The target is a response regulator receiver protein from Katanobacteria.

Target sequence: MTKKCILIIEDEPDILMLYKEFLAGAGFDVTTATNGEEGLTKIQEKKYDLILMDVMMPKVDGLGVLQTLKDAGKKIPTIVMLSNLSHDEAVKEALALGAKDYVIKSEVNPDQLLEKIKKYLD

Starting binder, a 68-residue minibinder: MKSLEEQVKELVKKERAKGDIVRALSFAMALQAIRAGVELTLEEVLKKVEYDVEMYEVVLEEIRRENQ

Backbone model:
């Protein structure tokens, strides 16, 4: 059985490591990046089954990552935004750029996150 | 006097140090909500975390059963 591979892109290191530990404990193969620039590098190096990405990050933000991937003309990987930024403009822009979904961190708990991840991996 | 944010941040560290990653993550998600301006009391955070831990076990068991 092949573990599903998840990339998590989040700029707060302590919280990023909690997400990694949580998902690894649930049986996923988890890679991390602390900003959009690092995230883009890892997307270029390996195919991930799912990418969880914050919007607000230094250097290249989450919308910038989506824009870069769209501009490259290649198939957009399965990217779900996982962010506290909830205003309609950001949500609409992320989805228009090819994000599969937009998850507001304050509106989900750990079990709901796992259920969503299972759905996106189908 | 410690703010709610500081109290929850300490609980994240405490639970992670115990190795209780699910509880630590539940507190961390509450911390991020507080930072985003969601109004919560400490009692509400503790109640949320207790519920989250209970529901996590249900979901995780379902995933394991499906992977047999």
């Amino acid at each position: 059985m092949t573990k599903k591979c998840i990339l998590i892109i989040e700029d707060e290191p302590d919280i990023l490591m909690l997400y990694k530990e949580f998902l690894a404990g649930a049986g996923f193969d988890v890679t991390t990046a602390t900003n959009g620039e690092e995230g883009l590098t890892k997307i270029q190096e390996k195919k991930y089954d799912l990418i969880l990405m914050d919007v607000m990050m230094p250097k290249v933000d989450g919308l910038g990552v989506l824009q870069t991937l769209k501009d490259a003309g290649k198939k957009i990987p399965t990217i779900v935004m996982l962010s506290n930024l909830s205003h309609d403009e950001a949500v609409k822009e992320a989805l228009a750029l090819g994000a599969k979904d937009y998850v507001i961190k304050s509106e989900v708990n750990p079990d709901q996150l796992l259920e969503k991840i299972k759905k996106y991996l189908d | 006097m410690k703010s709610l944010e500081e109290q929850v941040k300490e609980l994240v560290k405490k639970e992670r140090a115990k190795g209780d990653i699910v509880r630590a993550l539940s507190f961390a998600m509450a911390l991020q909500a507080i930072r985003a301006g969601v109004e919560l009391t400490l009692e509400e955070v503790l109640k949320k975390v207790e519920y989250d831990v209970e529901m996590y076990e249900v979901v995780l068991e379902e995933i394991r059963r499906e992977n047999q």

Every structure and every binding outcome described here is computed; nothing has been measured.

## Candidate 1: p.Met29Ile with p.Asp52Ala

The predicted effect on affinity of p.Met29Ile plus p.Asp52Ala, made on the starting design, is none. Met29, on the binder's helix 2, sits against the target's Val108, Asn109 and Pro110; Ile29 touches Lys105 instead. Asp52, on helix 3, loses its hydrogen bond to the target's Asn109, and Ala52 keeps only a packing contact there. Perhaps that polar contact contributes little, though with two replacements together one could mask the other. Neither is carried forward.

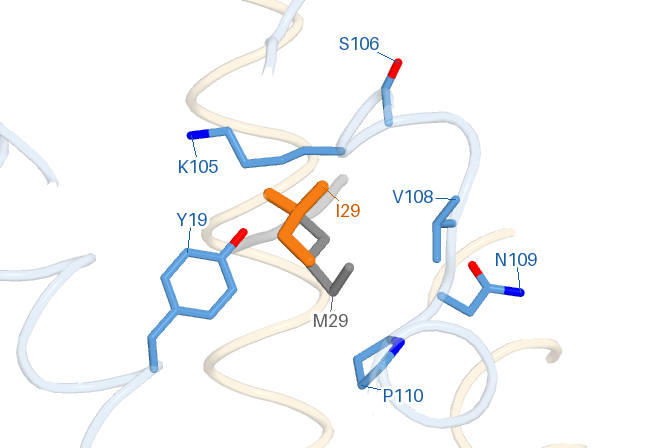
Close-up of p.Met29Ile, with the old side chain gray, the new one orange and target residues, including Lys105, Val108, Asn109 and Pro110, in blue. These views use one predicted model apiece and draw its polar contacts as dashes; the discussion ignores those that don't recur across predictions.

## Candidate 2: p.Ile21His with p.Ser26Met

Relative to the best design so far, still the starting one, p.Ile21His plus p.Ser26Met probably binds much worse. Both positions are on helix 2. Ile21 lies against the target's Leu18, Glu21 and Phe22, and Ser26 against its Pro110. The variant has no reliable predicted placement, so its new contacts cannot be read. A plausible reason is that polar histidine suits the greasy surface around Leu18 and Phe22 less well than isoleucine. The pair is dropped.

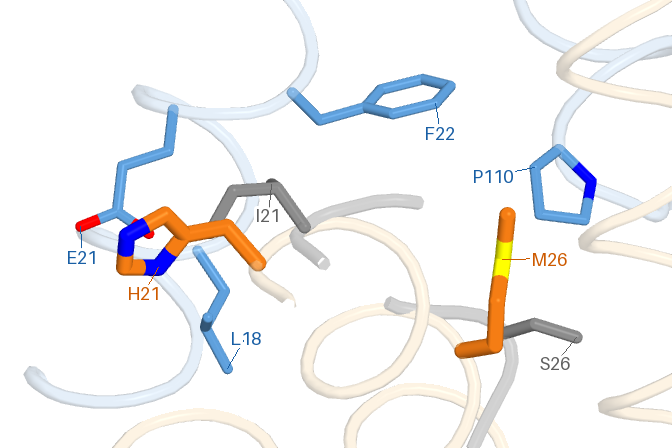
Close-up of p.Ile21His and p.Ser26Met, with the target's Leu18, Glu21, Phe22 and Pro110.

## Candidate 3: p.Val22Leu with p.Met29Lys

The grip of the p.Val22Leu, p.Met29Lys variant on the target is predicted to loosen. Val22 contacts the target's Phe22, while Met29 covers Val108, Asn109 and Pro110. With the replacements, the model no longer settles on a trustworthy interface. Lysine's charge probably fits poorly where methionine met Val108 and Pro110, but the leucine may share the blame. The starting design remains the reference.

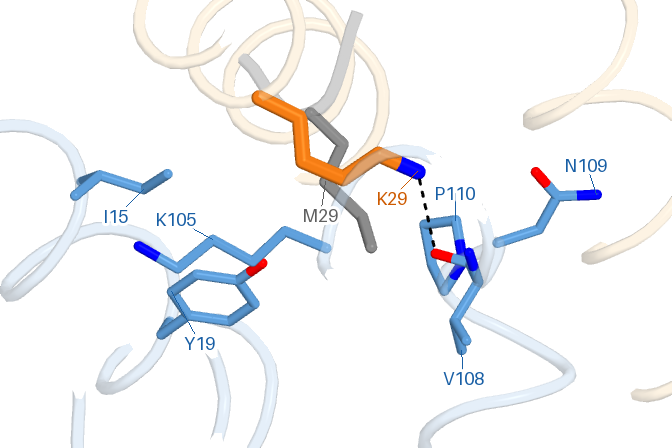
Close-up of p.Met29Lys, with target residues including Lys105, Val108, Asn109 and Pro110.

## Candidate 4: p.Arg16Ala with p.Gln32Lys

The predicted effect on affinity of p.Arg16Ala plus p.Gln32Lys is detrimental. Arg16, on helix 1, rests on the target's Leu18 and forms a salt bridge with its Glu21. Gln32, on helix 2, touches Ile15 and Lys105 and hydrogen-bonds to Tyr19. The new contacts are not dependable, but alanine certainly cannot form the salt bridge, which may account for part of the loss. Both replacements are set aside.

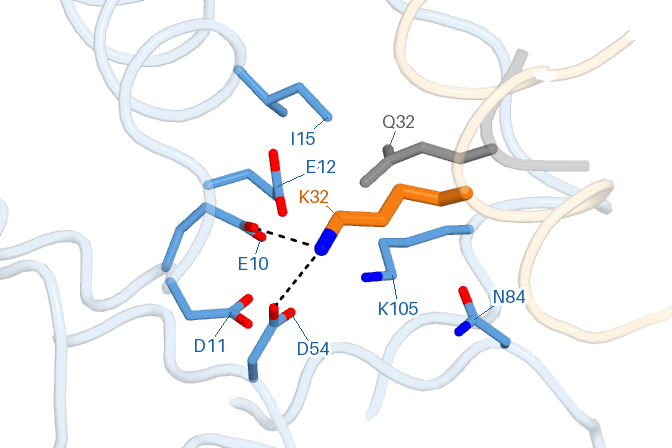
Close-up of p.Gln32Lys, with target residues including Glu12, Ile15, Asn84 and Lys105.

## Candidate 5: p.Ala24Gln with p.Gln32Asn

Relative to the best design so far, p.Ala24Gln plus p.Gln32Asn probably binds about the same. Gln24 keeps Ala24's contact with the target's Leu18. Asn32 still meets Lys105 and adds Ser106, but loses Ile15 and the hydrogen bond to Tyr19. Elsewhere, Arg16 gives up its salt bridge to Glu21, while the binder's Lys48 gains a hydrogen bond to Asn109. These gains and losses may offset one another. The pair is not kept.

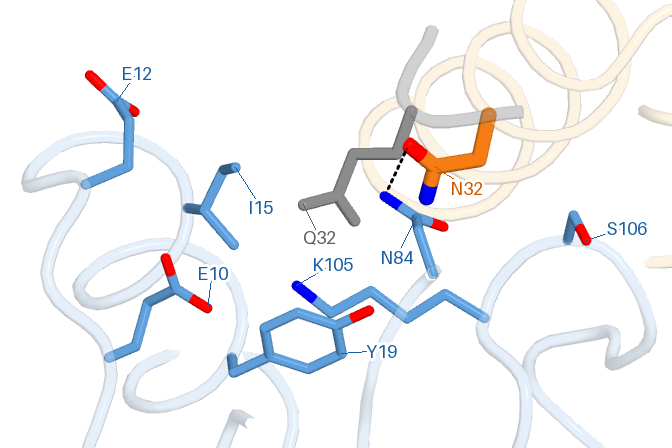
Close-up of p.Gln32Asn, with target residues including Ile15, Tyr19, Lys105 and Ser106.

## Candidate 6: p.Met29Leu with p.Arg35Thr

The grip of the p.Met29Leu, p.Arg35Thr variant is predicted neither to tighten nor to loosen. Leu29 keeps all three methionine contacts: Val108, Asn109 and Pro110 on the target. Arg35, farther along helix 2, forms a salt bridge with the target's Glu12; Thr35 has no steady contact. Leucine is probably an adequate substitute because it is also greasy and of similar size. The starting design still stands.

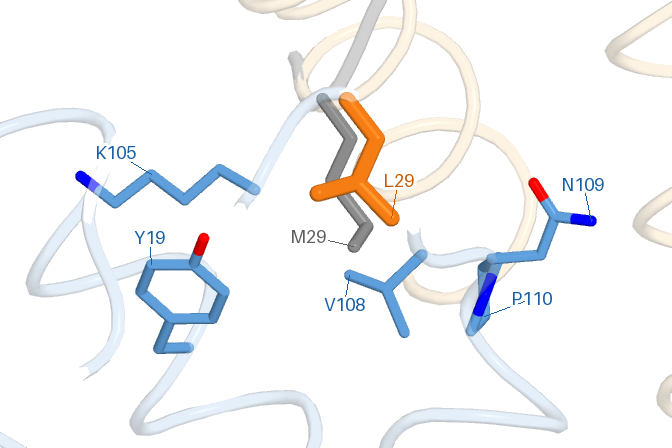
Close-up of p.Met29Leu, with target residues including Val108, Asn109 and Pro110.

## Candidate 7: p.Ala36Val with p.Leu60Met

The predicted effect on affinity of p.Ala36Val plus p.Leu60Met is beneficial. Near the end of helix 2, Ala36 touches the target's Asn84; Val36 makes light contact with Asn84 and Ser106. On helix 3, Leu60 has no steady target contact, and Met60 only grazes Leu114. Gln32 also shifts, exchanging its hydrogen bond to Tyr19 for one to Asn84. The larger valine may fill space better, but the two effects are not separated. Both replacements are carried forward in the new best design so far.

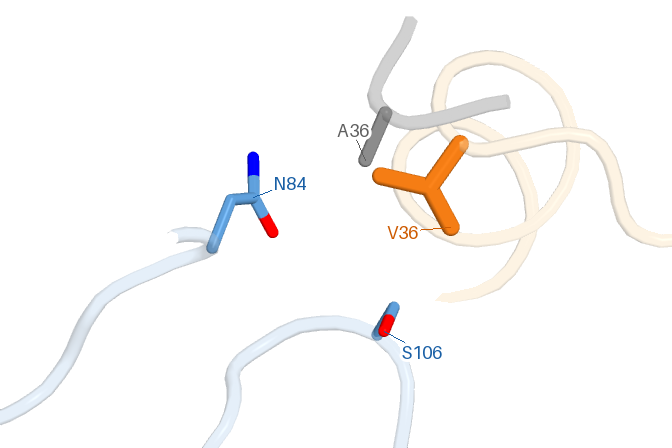
Close-up of p.Ala36Val, with the target's Asn84 and Ser106.

## Candidate 8: p.Val22Thr with p.Leu25Glu

Relative to the best design so far, now carrying Val36 and Met60, p.Val22Thr plus p.Leu25Glu probably binds much worse. Val22 meets the target's Phe22, and Leu25, also on helix 2, reaches Leu18, Tyr19, Phe22 and Pro110. No credible placement emerges for the variant. Glutamate probably pays a price for bringing charge into this largely greasy contact. Neither replacement is kept.

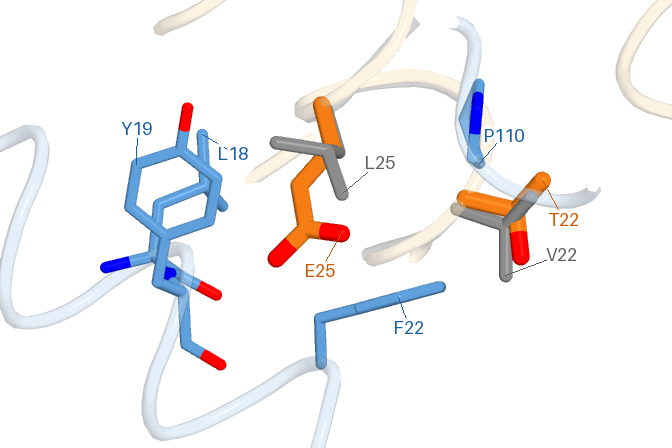
Close-up of p.Leu25Glu and p.Val22Thr, laid onto the earlier design's pose, with the target's Leu18, Tyr19, Phe22 and Pro110.

## Candidate 9: p.Ile21Val with p.Tyr51Ile

The grip of the p.Ile21Val, p.Tyr51Ile variant is predicted to stay as it is. Val21 retains isoleucine's contacts with the target's Glu21 and Phe22. Position 51, on helix 3, has no steady target contact before or after. Asp52 loses its hydrogen bond to Asn109. Valine is slightly smaller but just as greasy, which plausibly explains why the change is tolerated. The pair is not adopted.

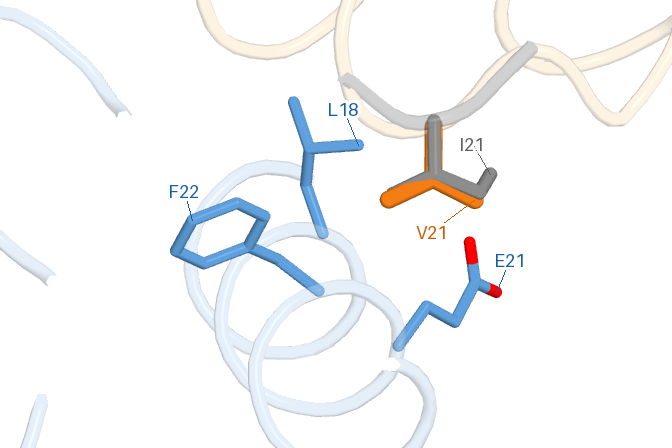
Close-up of p.Ile21Val, with the target's Leu18, Glu21 and Phe22.

## Candidate 10: p.Leu25Lys with p.Ala33Phe

The predicted effect on affinity of p.Leu25Lys plus p.Ala33Phe is strongly detrimental. Leu25 sits among the target's Leu18, Tyr19, Phe22 and Pro110, while Ala33 lightly touches Ser106. The variant's pose is too uncertain to interpret. As with glutamate, a charged side chain at position 25 probably suits those greasy neighbors badly, although bulky Phe33 could also contribute. The best design so far is unchanged.

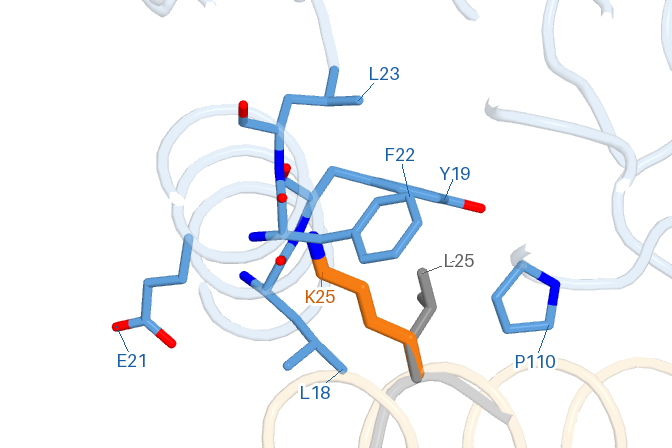
Close-up of p.Leu25Lys, laid onto the earlier design's pose, with target residues including Leu18, Tyr19, Phe22 and Pro110.

## Candidate 11: p.Val22Ile with p.Gln32Lys

Relative to the best design so far, p.Val22Ile plus p.Gln32Lys probably binds much worse. Val22 contacts the target's Phe22. Gln32 hydrogen-bonds to Asn84 and also touches Lys105 and Ser106. The replacements leave no interface that can be read with confidence. Lys32 may be repelled by the target's Lys105, which would also fit candidate 4, but each time a second replacement clouds the comparison. Both are discarded.

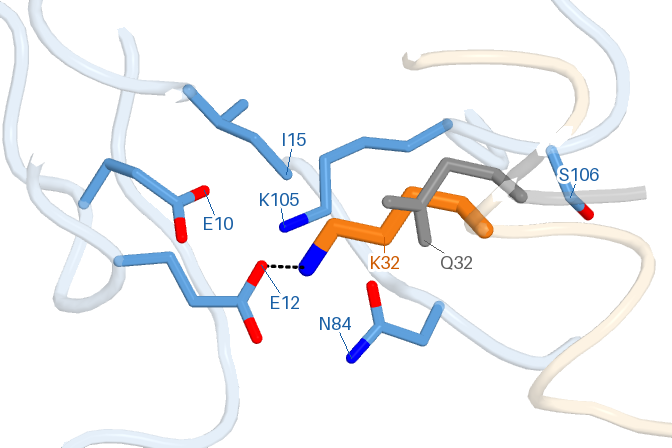
Close-up of p.Gln32Lys, with target residues including Asn84, Lys105 and Ser106.

## Candidate 12: p.Ala24Glu with p.Ala33Val

The grip of the p.Ala24Glu, p.Ala33Val variant is predicted to loosen. Yet both helix 2 positions make fuller contact than before: Glu24 with the target's Leu18, Val33 with its Ser106. Arg16 moves its salt bridge from Glu21 to Asp14 and leaves Leu18. The contacts do not explain the poorer outcome. The best design so far keeps both alanines.

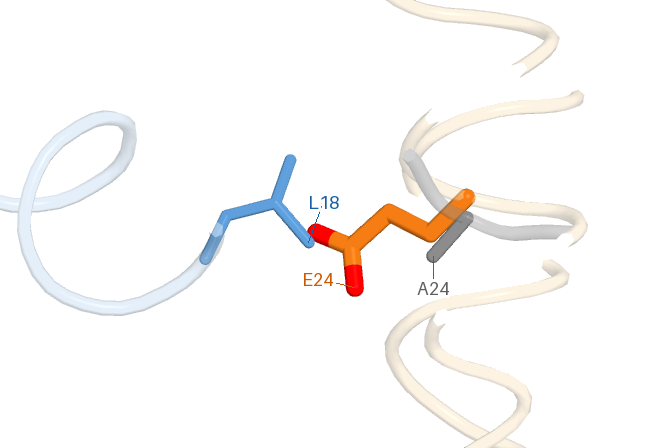
Close-up of p.Ala24Glu, with the target's Leu18.

## Candidate 13: p.Arg16Thr with p.Ile21Leu

The predicted effect on affinity of p.Arg16Thr plus p.Ile21Leu is detrimental. Thr16 still touches the target's Leu18 but cannot keep arginine's salt bridge to Glu21. Leu21 holds on to Glu21 and loses Phe22. Binder residue Arg35 gains a salt bridge to Glu12, evidently without making up the difference. The missing charge at position 16 is a likely contributor, though not an isolated one. Neither replacement goes forward.

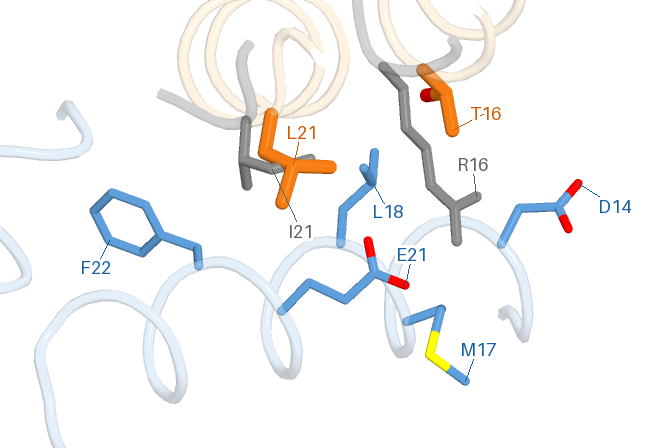
Close-up of p.Ile21Leu and p.Arg16Thr, with target residues including Leu18, Glu21 and Phe22.

## Candidate 14: p.Val36Leu with p.Met55Asn

Relative to the best design so far, p.Val36Leu plus p.Met55Asn probably binds about the same. Leu36 meets the target's Asn84 more fully than valine but no longer touches Ser106. On helix 3, Met55 contacts Asp111, which Asn55 only brushes. Gln32 loses its hydrogen bond to Asn84. Leucine is probably accepted at position 36 because it is greasy like valine. Val36 and Met55 stay in place.

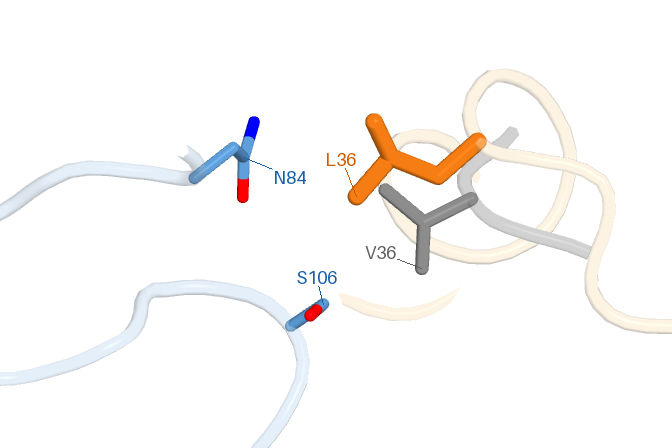
Close-up of p.Val36Leu, with the target's Asn84 and Ser106.

## Candidate 15: p.Met29Tyr with p.Arg35Lys

The grip of the p.Met29Tyr, p.Arg35Lys variant is predicted to loosen greatly. Met29 now spans the target's Val108, Asn109, Pro110 and Leu113; Arg35 has no steady contact in this design. The model offers no dependable pose for the new side chains. Tyrosine's rigid, bulky ring may not fit where flexible methionine does. The pair is rejected.

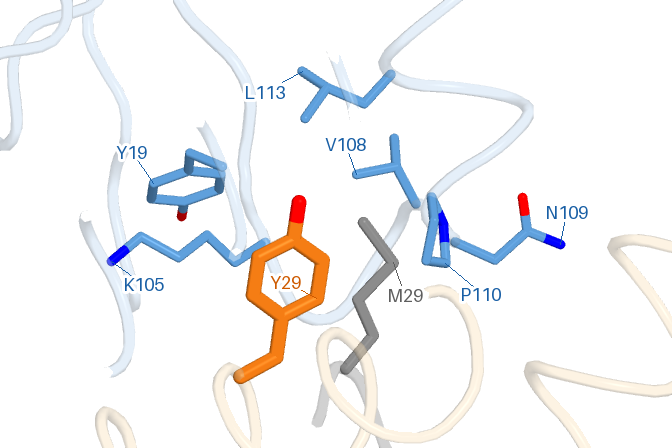
Close-up of p.Met29Tyr, with target residues including Val108, Asn109, Pro110 and Leu113.

## Candidate 16: p.Lys13Glu with p.Arg16Lys

The predicted effect on affinity of p.Lys13Glu plus p.Arg16Lys is detrimental. Both are on helix 1. Lys16 still touches the target's Leu18 but pairs with Asp14 rather than Glu21. Lys13 has no steady target contact, whereas Glu13 comes close to Asp14. Two negative charges near each other should repel, a plausible reason for the loss. The original residues remain.

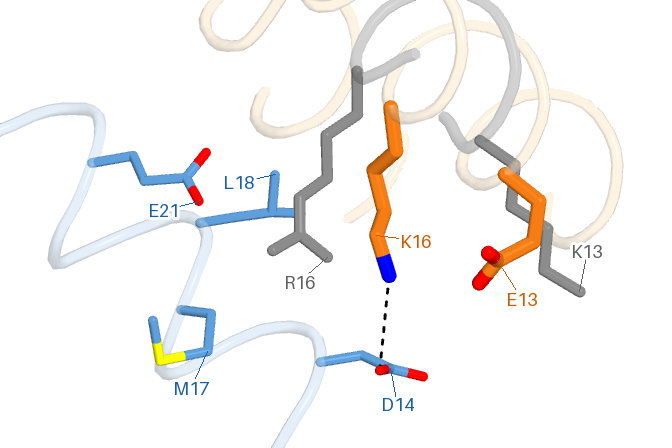
Close-up of p.Arg16Lys and p.Lys13Glu, with target residues including Asp14, Leu18 and Glu21.

## Candidate 17: p.Ile21Val with p.Gln32Phe

Relative to the best design so far, p.Ile21Val plus p.Gln32Phe probably binds much better. Val21 again keeps the target's Glu21 and Phe22. Phe32 touches Ile15, Lys105 and Ser106, and its backbone hydrogen-bonds to Asn84, where glutamine had also formed a hydrogen bond. Arg35 regains its salt bridge to Glu12, while Lys48 and Met55 lose contacts. The large, greasy phenylalanine ring may cover Ile15 better. Val21 made no clear difference in candidate 9, but neither replacement is tested alone. Both are carried forward.

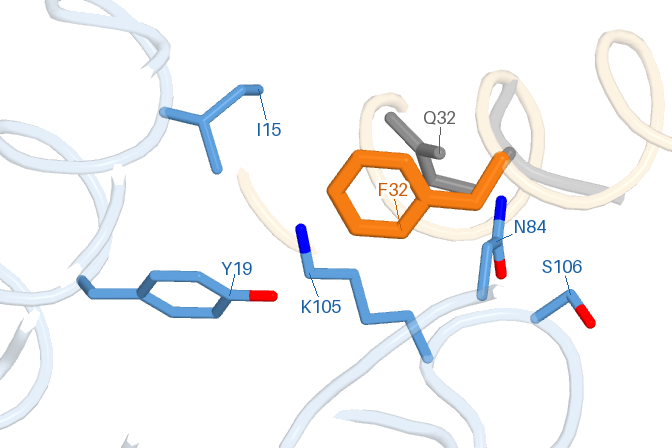
Close-up of p.Gln32Phe, with target residues including Ile15, Asn84, Lys105 and Ser106.

## Candidate 18: p.Ala28Met with p.Phe32Ser

The grip of the p.Ala28Met, p.Phe32Ser variant is predicted to loosen. Met28, on helix 2, strengthens alanine's light contacts with the target's Ile15 and Leu18. Ser32 keeps Lys105 and Ser106 but loses Ile15 and the backbone hydrogen bond to Asn84. Arg35 also drops its salt bridge to Glu12. Small, polar serine probably cannot replace phenylalanine's greasy surface. Ala28 and Phe32 are retained.

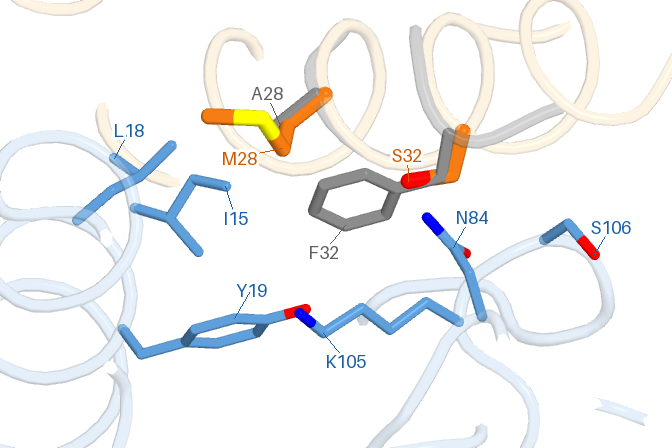
Close-up of p.Phe32Ser and p.Ala28Met, with target residues including Ile15, Leu18, Asn84, Lys105 and Ser106.

## The overall best design

The overall best is candidate 17, which carries p.Ile21Val, p.Gln32Phe, p.Ala36Val and p.Leu60Met. It is predicted to bind far better than the starting design.

Final binder sequence: MKSLEEQVKELVKKERAKGDVVRALSFAMALFAIRVGVELTLEEVLKKVEYDVEMYEVVMEEIRRENQ

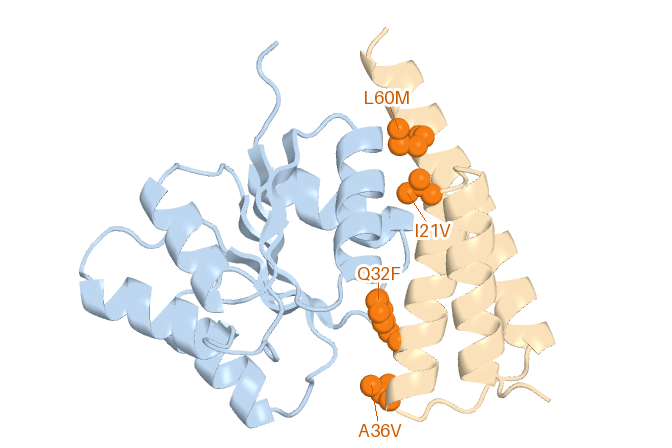
The whole final complex, with the target pale blue, the binder pale orange and the side chains that differ from the start shown as orange spheres.

## What this target wants from a binder

The predictions favor a greasy helix 2 face. Leu25 sits at its center, among the target's Leu18, Tyr19, Phe22 and Pro110; both candidates with a charge there fare far worse. Position 21 accepts isoleucine or valine. Position 29 favors a flexible, greasy side chain: methionine, leucine and isoleucine appear interchangeable, while the lysine and tyrosine candidates lose out. Val22 is best left alone, since every candidate that changes it does worse, always alongside another replacement.

At position 32, phenylalanine appears in the strongest design. Asparagine is tolerated in the starting design, but lysine is best avoided near the target's Lys105. Position 36 suits valine or leucine.

On helix 1, keep Arg16 facing the target's acidic Glu21 and Asp14; all three candidates that replace it do worse. Avoid adding negative charge beside Asp14. Arg35, Asp52 and Met55 look more forgiving. Because replacements were always paired, these preferences are best treated as leads to test one at a time.